# Fitting an antibody to a helical face of L-rhamnose mutarotase

This site on L-rhamnose mutarotase from Pseudomonadota posed a problem of mixed chemistry. Its helices displayed nonpolar side chains among acidic and basic ones, so an antibody had to cover greasy surface while accommodating charges that are costly to strip of water. The structures and binding outcomes described here were all computed, not measured.

Target sequence: MKTFVRILDLKDDDRLIEEYKRHHKAVWPQVIQSLRKTGVIDMNIYAFGNRLVMLLATEDEYQPEDAFQQYLSFDPACVEWEEKMGQYQQPVPGAPPGAKWVSMECCFSLSDYQ

Starting antibody Fv: VH: QVQLVQSGAEVKKPGSSVKVSCKASGGSSFGSLFIISWVRQAPGQGLEWMGGILPILDVKNYAQKFQGRVTITADESTSTAYMELSSLRSEDTAVYYCARHELRGWPDVWGQGTTVTVSS VL: DIQMTQSPSSVSTSVGDRVTITCRASQDIFIFLAWYQQKPGKAPKLLIYDADKLQSGVPSRFSGSGSGTDFTLTISTLQPEDFATYYCQQKYDTPPTFGGGTKVDIK

Backbone model:
């Protein structure tokens, strides 16, 4: 099992933030099914203000470089979903050009000690 | 700098089909997550979205009005998208535009347009 | 489908005038609206995206405002090259529908 932590911002507008959260209370079934086909075991998205943090758990075979394109290829609804959600989103400060979710570096792991 | 160049004007009879091409050149070919959309404009009328394609993955979406009559395809090796409209009628007389946008963006690059005239 | 209603359908005006064009959505589209300029025989050109963001290379005399259902494009000081037809487009829902257009003519 692999784990990833990723960050993304929403546009800093309270109505847009709440509408984004509302969409994620009833995610389209095709999106859920396609995420699982890429090897996602679990995904949790947390919000503080306009900052999102995703905790991602995946199968060992999961390929982070290919997963987004694979996900989009499984059902046209995924492209529509990502276009719709993309309108709420903006890059975090310092993100590489064209980046969406940016992976966070693990800078401390308690399990490395002892 | 991305440019979209479309095929030339066409004159068609009712009941026939037309296939319009849209070639991307310059700084970005079809190797990225860009969508090519097709939009038409009848003489003296407004703009109407017909559908689009994500060429790198061959994922398509069509406006319900055109489902069953429109086919949108892409050839990655030539960086060319195609729109084919079948069972043509006189009301299909229009200028057909292709446009490109990023997955999260708005159409910011447009082809020059292709005039299709359907007359009996 | 989300209907986009533009008004006025045309306006006759003079260089230097302030021009205001409106677009109304049939439902809440938040800020997911763009404005385009189209000259005769030419493809549309993106001016404003996400209701109020100016596209790169577009003069600052163009501005957009609004959210929800009511949106406005403003040309603060009309220039000779601004005589064109203007369209709004929503992208909140598929199909991404356009308004009927507003033709800006020289008086």
């Amino acid at each position: 099992m692999k784990t990833f932590v990723r960050i993304l911002d929403l546009k800093d507008d309270d109505r847009l933030i709440e509408e984004y959260k509302r969409h994620h209370k009833a995610v389209w079934p095709q999106v859920i099914q396609s995420l699982r086909k890429t090897g996602v075991i679990d995904m949790n998205i947390y919000a503080f203000g306009n900052r999102l943090v995703m905790l991602l758990a995946t199968e060992d075979e999961y390929q982070p470089e290919d997963a987004f394109q694979q996900y989009l290829s499984f059902d046209p609804a995924c492209v529509e979903w990502e276009e719709k959600m993309g309108q709420y989103q903006q890059p975090v400060p310092g993100a590489p050009p064209g980046a969406k979710w940016v992976s966070m570096e693990c800078c401390f792991s308690l399990s490395d000690y002892q | 700098q991305v440019q979209l160049v479309q095929s030339g004007a066409e004159v068609k009879k009712p009941g026939s089909s037309v296939k319009v091409s849209c070639k991307a050149s310059g700084g970005s070919s079809f190797g990225s997550l860009f969508i090519i959309s097709w939009v038409r404009q009848a003489p003296g009328q407004g703009l109407e979205w017909m559908g689009g394609i994500l060429p790198i993955l061959d994922v398509k979406n069509y406006a319900q009005k055109f489902q069953g009559r429109v086919t949108i395809t892409a050839d990655e090796s030539t960086s060319t998208a195609y729109m084919e409209l079948s069972s043509l009628r006189s009301e299909d007389t229009a200028v057909y535009y292709c446009a490109r946008h990023e997955l999260r963006g708005w159409p910011d690059v447009w082809g020059q347009g292709t005039t299709v005239t359907v007359s009996s | 489908d989300i209907q986009m209603t533009q008004s006025p359908s045309s306006v006759s005006t003079s260089v230097g005038d302030r021009v205001t064009i409106t677009c109304r959505a049939s439902q809440d589209i938040f800020i997911f609206l763009a404005w385009y300029q189209q000259k005769p025989g030419k493809a549309p050109k993106l001016l404003i995206y996400d209701a109020d963001k100016l596209q790169s290379g577009v003069p600052s005399r163009f501005s957009g405002s609004g959210s929800g259902t009511d949106f406005t494009l403003t040309i603060s000081t009309l220039q000779p090259e601004d005589f064109a037809t203007y369209y709004c487009q929503q992208k909140y829902d598929t199909p991404p529908t356009f308004g009927g257009g507003t033709k800006v003519d020289i008086k």

Numbering runs sequentially along each chain. Antibody residues are labelled VH or VL, and unlabelled residues belong to the target. Each mutant was made from the baseline, the best design at that point.

## 1. VL F to D at position 30

This replacement was predicted to weaken binding greatly. VL F30, in CDR-L1, had rested against R15, L16 and E19, whereas the mutant could not be placed reliably. Aspartate probably gave up nonpolar contact while bringing a negative charge near E19.

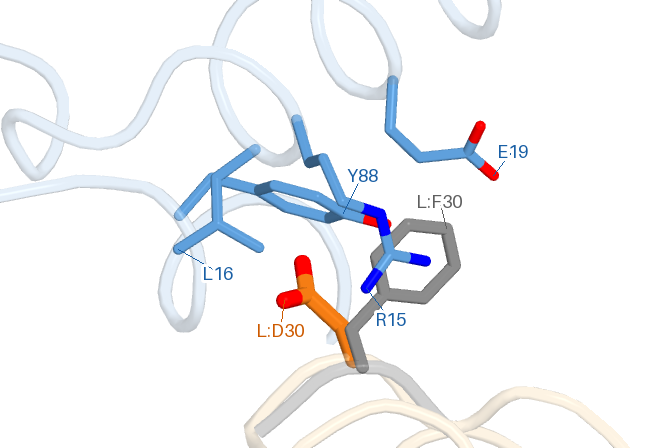
VL F to D at position 30, overlaid on the earlier pose, with the old side chain gray, the new orange, and target R15, L16, E19 and Y88 blue. Throughout, dashed lines are the polar contacts of just the one model drawn; a bond that most other predictions lack is treated as absent in the text.

## 2. VL D to Y at position 50

The modelled interaction became much weaker. VL D50, in CDR-L2, had formed a salt bridge with K11 on a target loop. The mutant's position was uncertain, but losing that charge pair or adding a bulky ring could explain the result.

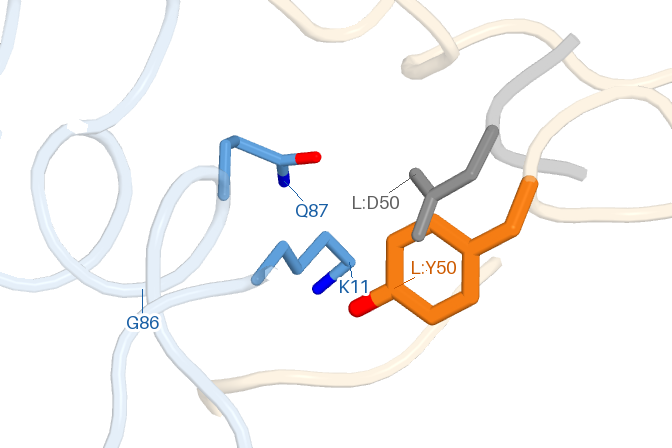
VL D to Y at position 50, with target K11, G86 and Q87.

## 3. VH L to K at position 54

Predicted binding weakened. VH L54, in CDR-H2, had only grazed L72 and V79. No dependable arrangement emerged for the mutant, though a charged side chain plausibly suited those nonpolar neighbours poorly.

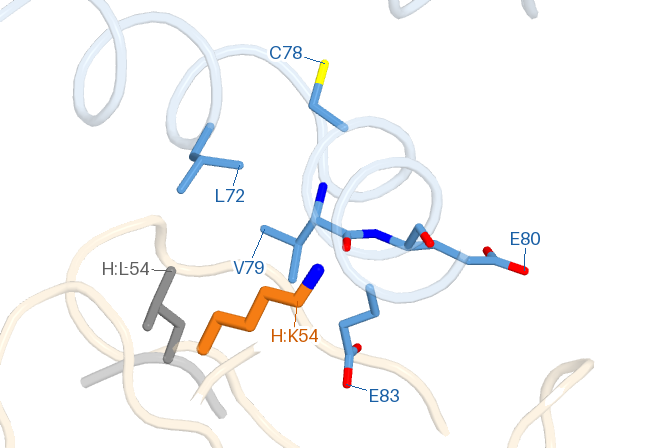
VH L to K at position 54, overlaid on the earlier pose, with target L72, V79, E80 and E83.

## 4. VH L to R at position 103 and VL F to N at position 32

Together, these replacements were predicted to weaken binding sharply. VH L103, in CDR-H3, had leaned on F68, and VL F32, in CDR-L1, had nestled against L16, Q87 and Y88. Both became polar, and the complex could no longer be modelled with confidence. Neither replacement could be blamed separately.

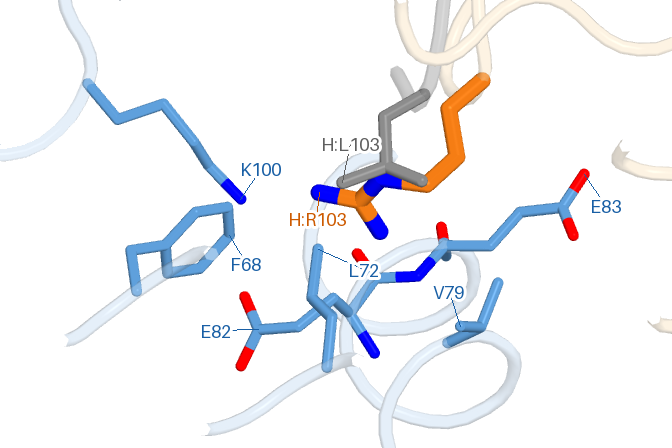
VH L to R at position 103, with target F68, L72, E82 and E83.

## 5. VL F to G at position 30

Glycine made the modelled interaction far weaker. It removed the side chain that had covered R15, L16 and E19, and left the docking uncertain. Since no charge was added, lost nonpolar bulk seemed the likely link with the aspartate mutant, although glycine may also have loosened the loop.

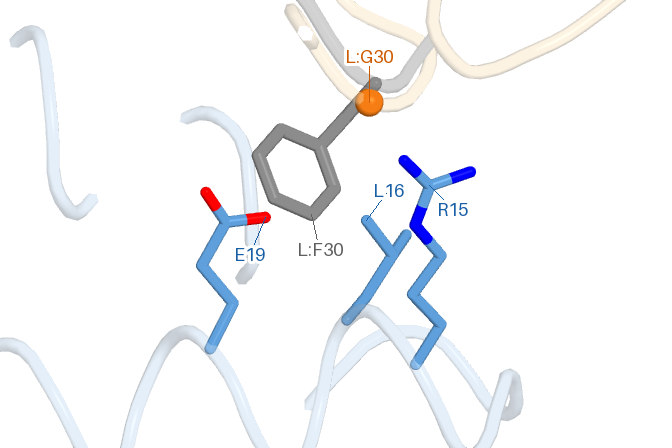
VL F to G at position 30, with target R15, L16 and E19.

## 6. VH S to D at position 28 and VH K to A at position 60

This pair was predicted to strengthen binding, and both replacements entered the baseline. VH position 28, in CDR-H1, had no persistent target contact before or after, while VH position 60, in CDR-H2, merely brushed P76 in either form. The contacts did not explain the gain.

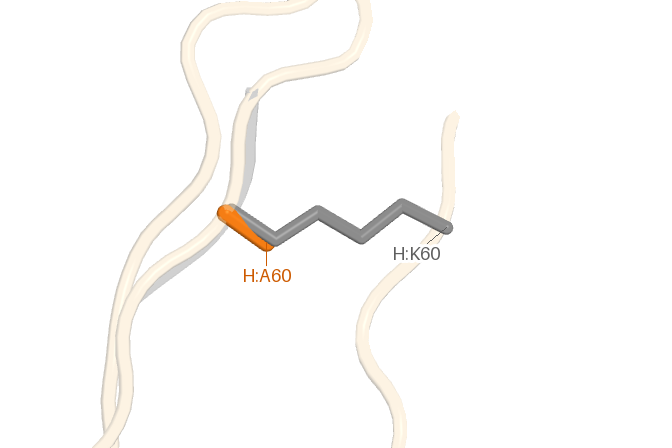
VH K to A at position 60, with no target residue near enough to draw.

## 7. VH V to Y at position 59 and VL F to R at position 32

Predicted binding fell steeply. VH V59, in CDR-H2, had sat against P76 and V79, and VL F32 against L16, Q87 and Y88. The mutant gave no trustworthy structure. Crowding by tyrosine, a charge in place of the phenyl ring, or both might have been responsible.

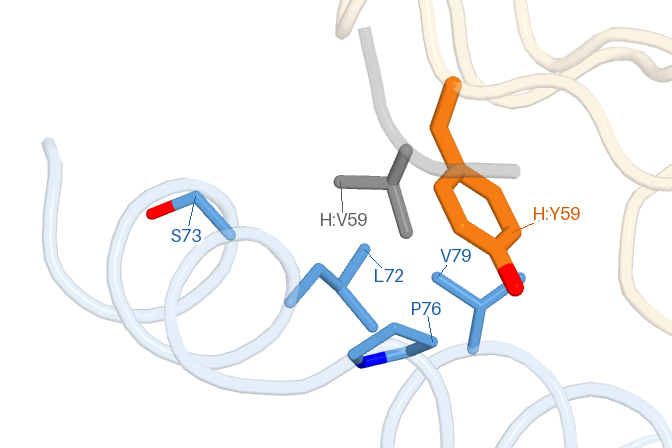
VH V to Y at position 59, with target L72, S73, P76 and V79.

## 8. VH H to R at position 101 and VH L to M at position 103

The modelled interaction stayed about as strong, and neither CDR-H3 replacement was kept. Arginine formed a salt bridge with E83, which histidine had scarcely reached. Methionine lay against L72, whereas leucine had contacted F68 and E83 in this baseline. A gain and a loss may have cancelled, or both changes may have mattered little.

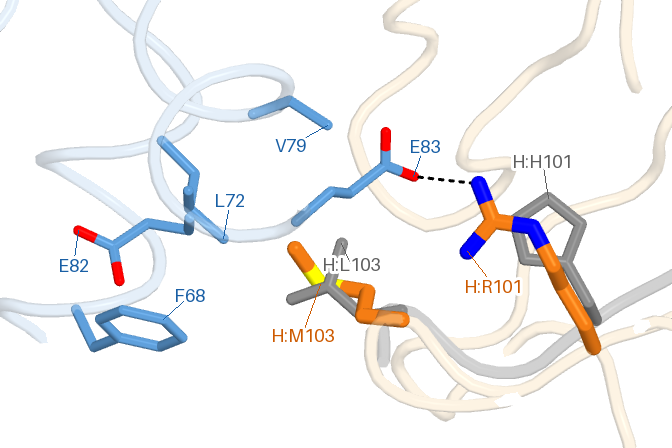
VH H to R at position 101 and L to M at position 103, with target F68, L72 and E83.

## 9. VL F to L at position 32

Leucine was predicted to weaken binding severely. The phenyl ring had fitted against L16, Q87 and Y88, and without it the antibody's placement was unreliable. Because leucine is also nonpolar, this position appeared to need the ring's size or flat shape.

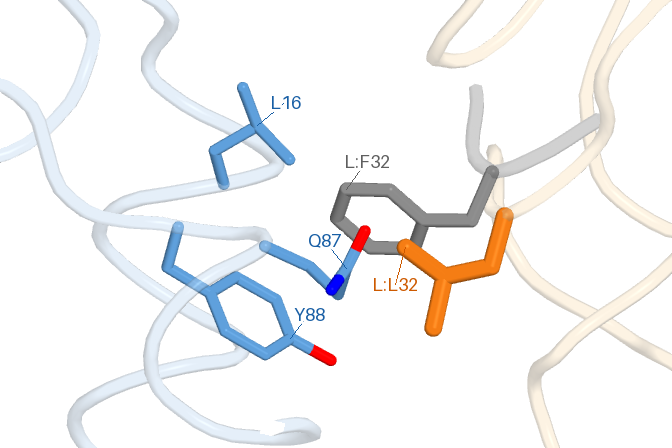
VL F to L at position 32, with target L16, Q87 and Y88.

## 10. VH H to K at position 101

The modelled interaction got stronger, and this mutant became the baseline. Lysine turned a marginal contact with E83 into a salt bridge. Elsewhere, VH V59 gained contact with S73, VH N61 met P76, and VH R104 made a backbone hydrogen bond to E83.

A long, positive side chain apparently suited this acidic neighbour. Arginine had made the same bridge in mutant 8, where the accompanying methionine may have masked a benefit.

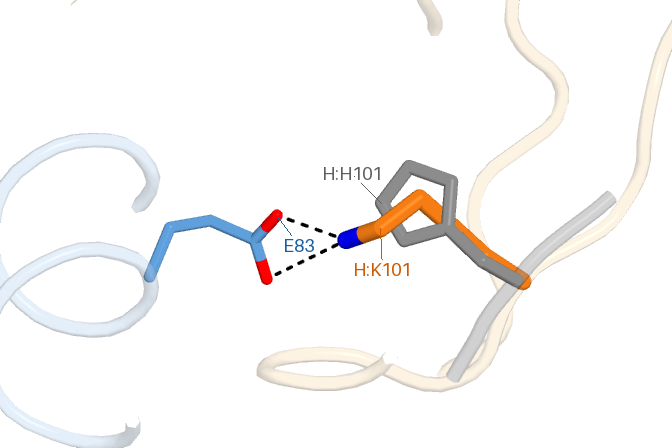
VH H to K at position 101, with target E83.

## 11. VL F to L at position 30

Predicted binding was essentially unchanged, so the baseline stood. Leucine kept the contacts with R15, L16 and E19 and added Y88, suggesting that aromaticity was unnecessary here. Meanwhile, VH V59 parted from S73, and E83 lost its packing with VH L103 and its backbone hydrogen bond with VH R104.

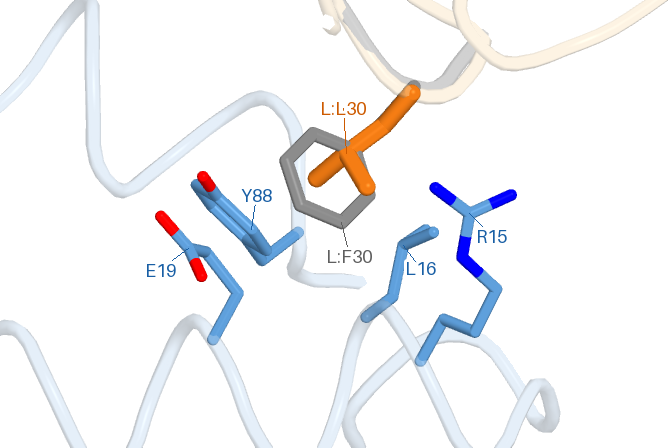
VL F to L at position 30, with target R15, L16, E19 and Y88.

## 12. VL D to E at position 28

This replacement made little difference to predicted binding and was not retained. Either acid formed a salt bridge from CDR-L1 to R15, so the pairing seemed to tolerate extra length.

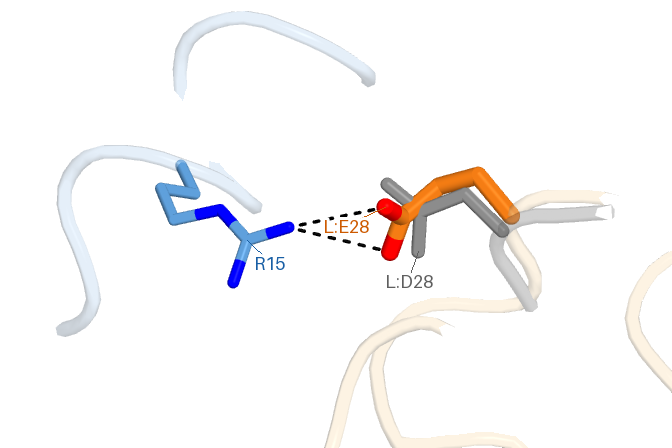
VL D to E at position 28, with target R15.

## 13. VL F to M at position 30

The modelled interaction held steady, and phenylalanine stayed in the baseline. Methionine likewise covered R15, L16 and E19. Taken together, the mutants at this position pointed to a need for nonpolar bulk, with some freedom of shape.

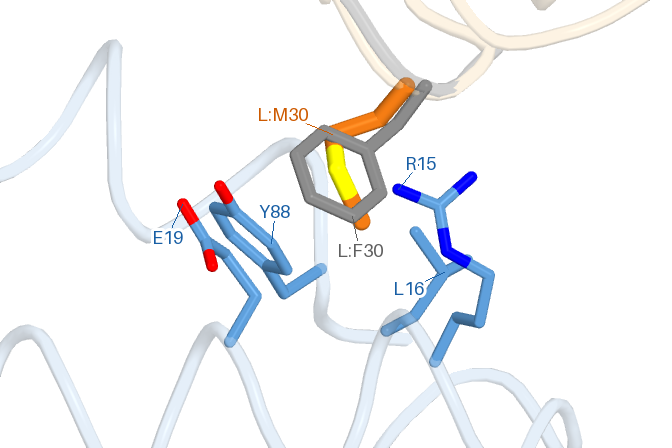
VL F to M at position 30, with target R15, L16, E19 and Y88.

## 14. VL Y to F at position 92

Removing the hydroxyl was predicted to weaken binding. This CDR-L3 residue kept its backbone hydrogen bond to K84 but lost its hydrogen bond to E19, the likeliest cause. Contacts also shifted elsewhere: VH L33 gained L72, while VH V59 lost S73 and VH N61 lost P76.

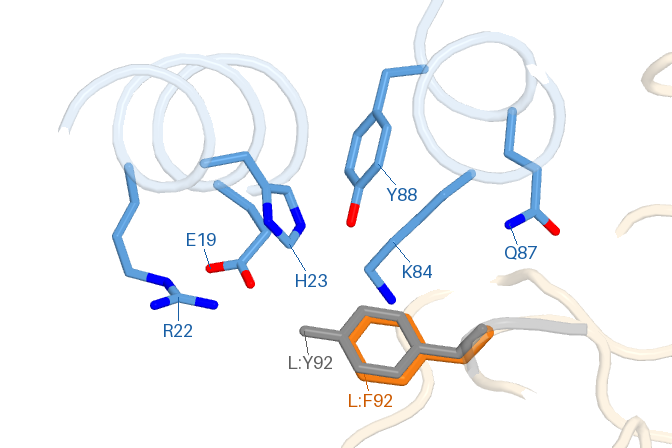
VL Y to F at position 92, with target E19, R22, H23 and K84.

## 15. VH R to A at position 104

Alanine was predicted to strengthen binding and was carried forward. VH R104, in CDR-H3, had formed a salt bridge with E82 and touched G86 and K100, placing its positive charge near that of K100. Alanine kept the backbone hydrogen bond to E83 and settled against E83 and G86. Relief of repulsion may have outweighed the lost salt bridge.

Elsewhere, VL K91 added a hydrogen bond to Q87 and VH L33 met L72, while VH V59 and VH N61 drew away from S73 and P76, respectively.

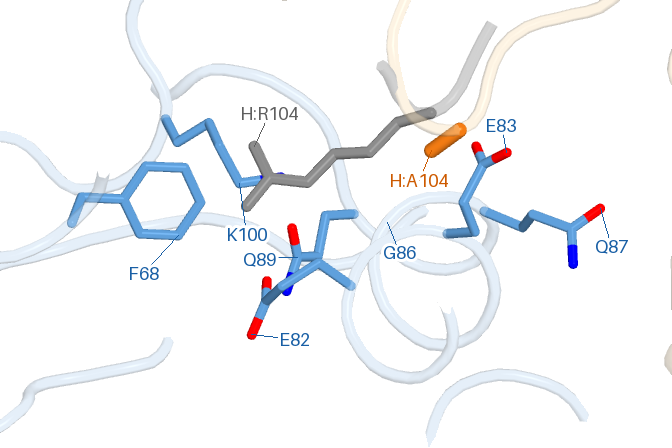
VH R to A at position 104, with target E82, E83, G86 and K100.

## 16. VL K to M at position 91

The modelled interaction got weaker. VL K91, in CDR-L3, had engaged Q87 through packing and through both side-chain and backbone hydrogen bonding. Methionine preserved only the backbone bond, suggesting that lysine's polar tip contributed.

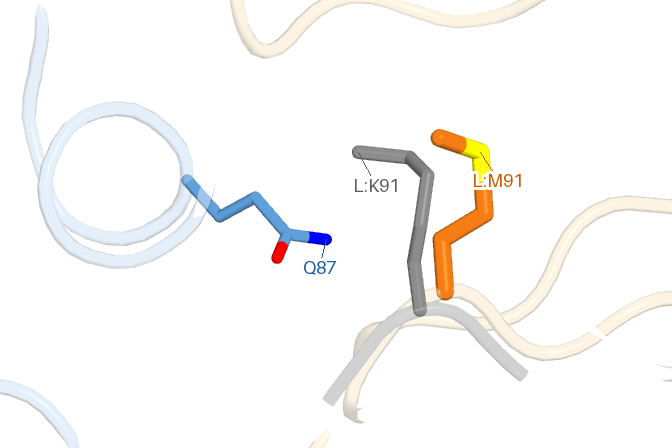
VL K to M at position 91, with target Q87.

## The final design and what the target favored

The best design was mutant 15, predicted to bind far more strongly than the start, with a confidently modelled interface. Its replacements all lay in VH: S to D at position 28, K to A at position 60, H to K at position 101 and R to A at position 104.

Final sequence: VH: QVQLVQSGAEVKKPGSSVKVSCKASGGDSFGSLFIISWVRQAPGQGLEWMGGILPILDVANYAQKFQGRVTITADESTSTAYMELSSLRSEDTAVYYCARKELAGWPDVWGQGTTVTVSS VL: DIQMTQSPSSVSTSVGDRVTITCRASQDIFIFLAWYQQKPGKAPKLLIYDADKLQSGVPSRFSGSGSGTDFTLTISTLQPEDFATYYCQQKYDTPPTFGGGTKVDIK

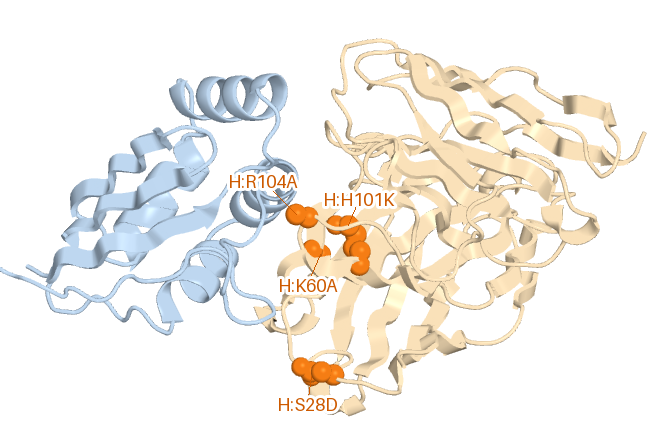
The final complex, with the target pale blue, the antibody pale orange and side chains that differ from the start as orange spheres.

The predictions favored nonpolar packing supported by matched polar partners. Around L16, they preferred the ring of VL F32 and a sizeable nonpolar residue at VL position 30, where F, L and M all served. Nonpolar VH L33, VH L57, VH V59 and VH L103 covered the patch around F68, L72, P76 and V79, although none was tested alone.

Among polar contacts, they favored lysine at VH position 101 for E83, aspartate at VL position 50 for K11, and either acid at VL position 28 for R15. Hydrogen bonds from VL Y92 to E19 and from VL K91 to Q87 appeared worth preserving. VL D93 paired with K84 and VL T94 bonded to E80, but neither was varied.

The predictions argued against glycine or aspartate at VL position 30, shrinking VL F32, and putting lysine at VH position 54 beside nonpolar surface. Near K100, they preferred a small, neutral residue at VH position 104 to a positive one, even at the cost of a salt bridge.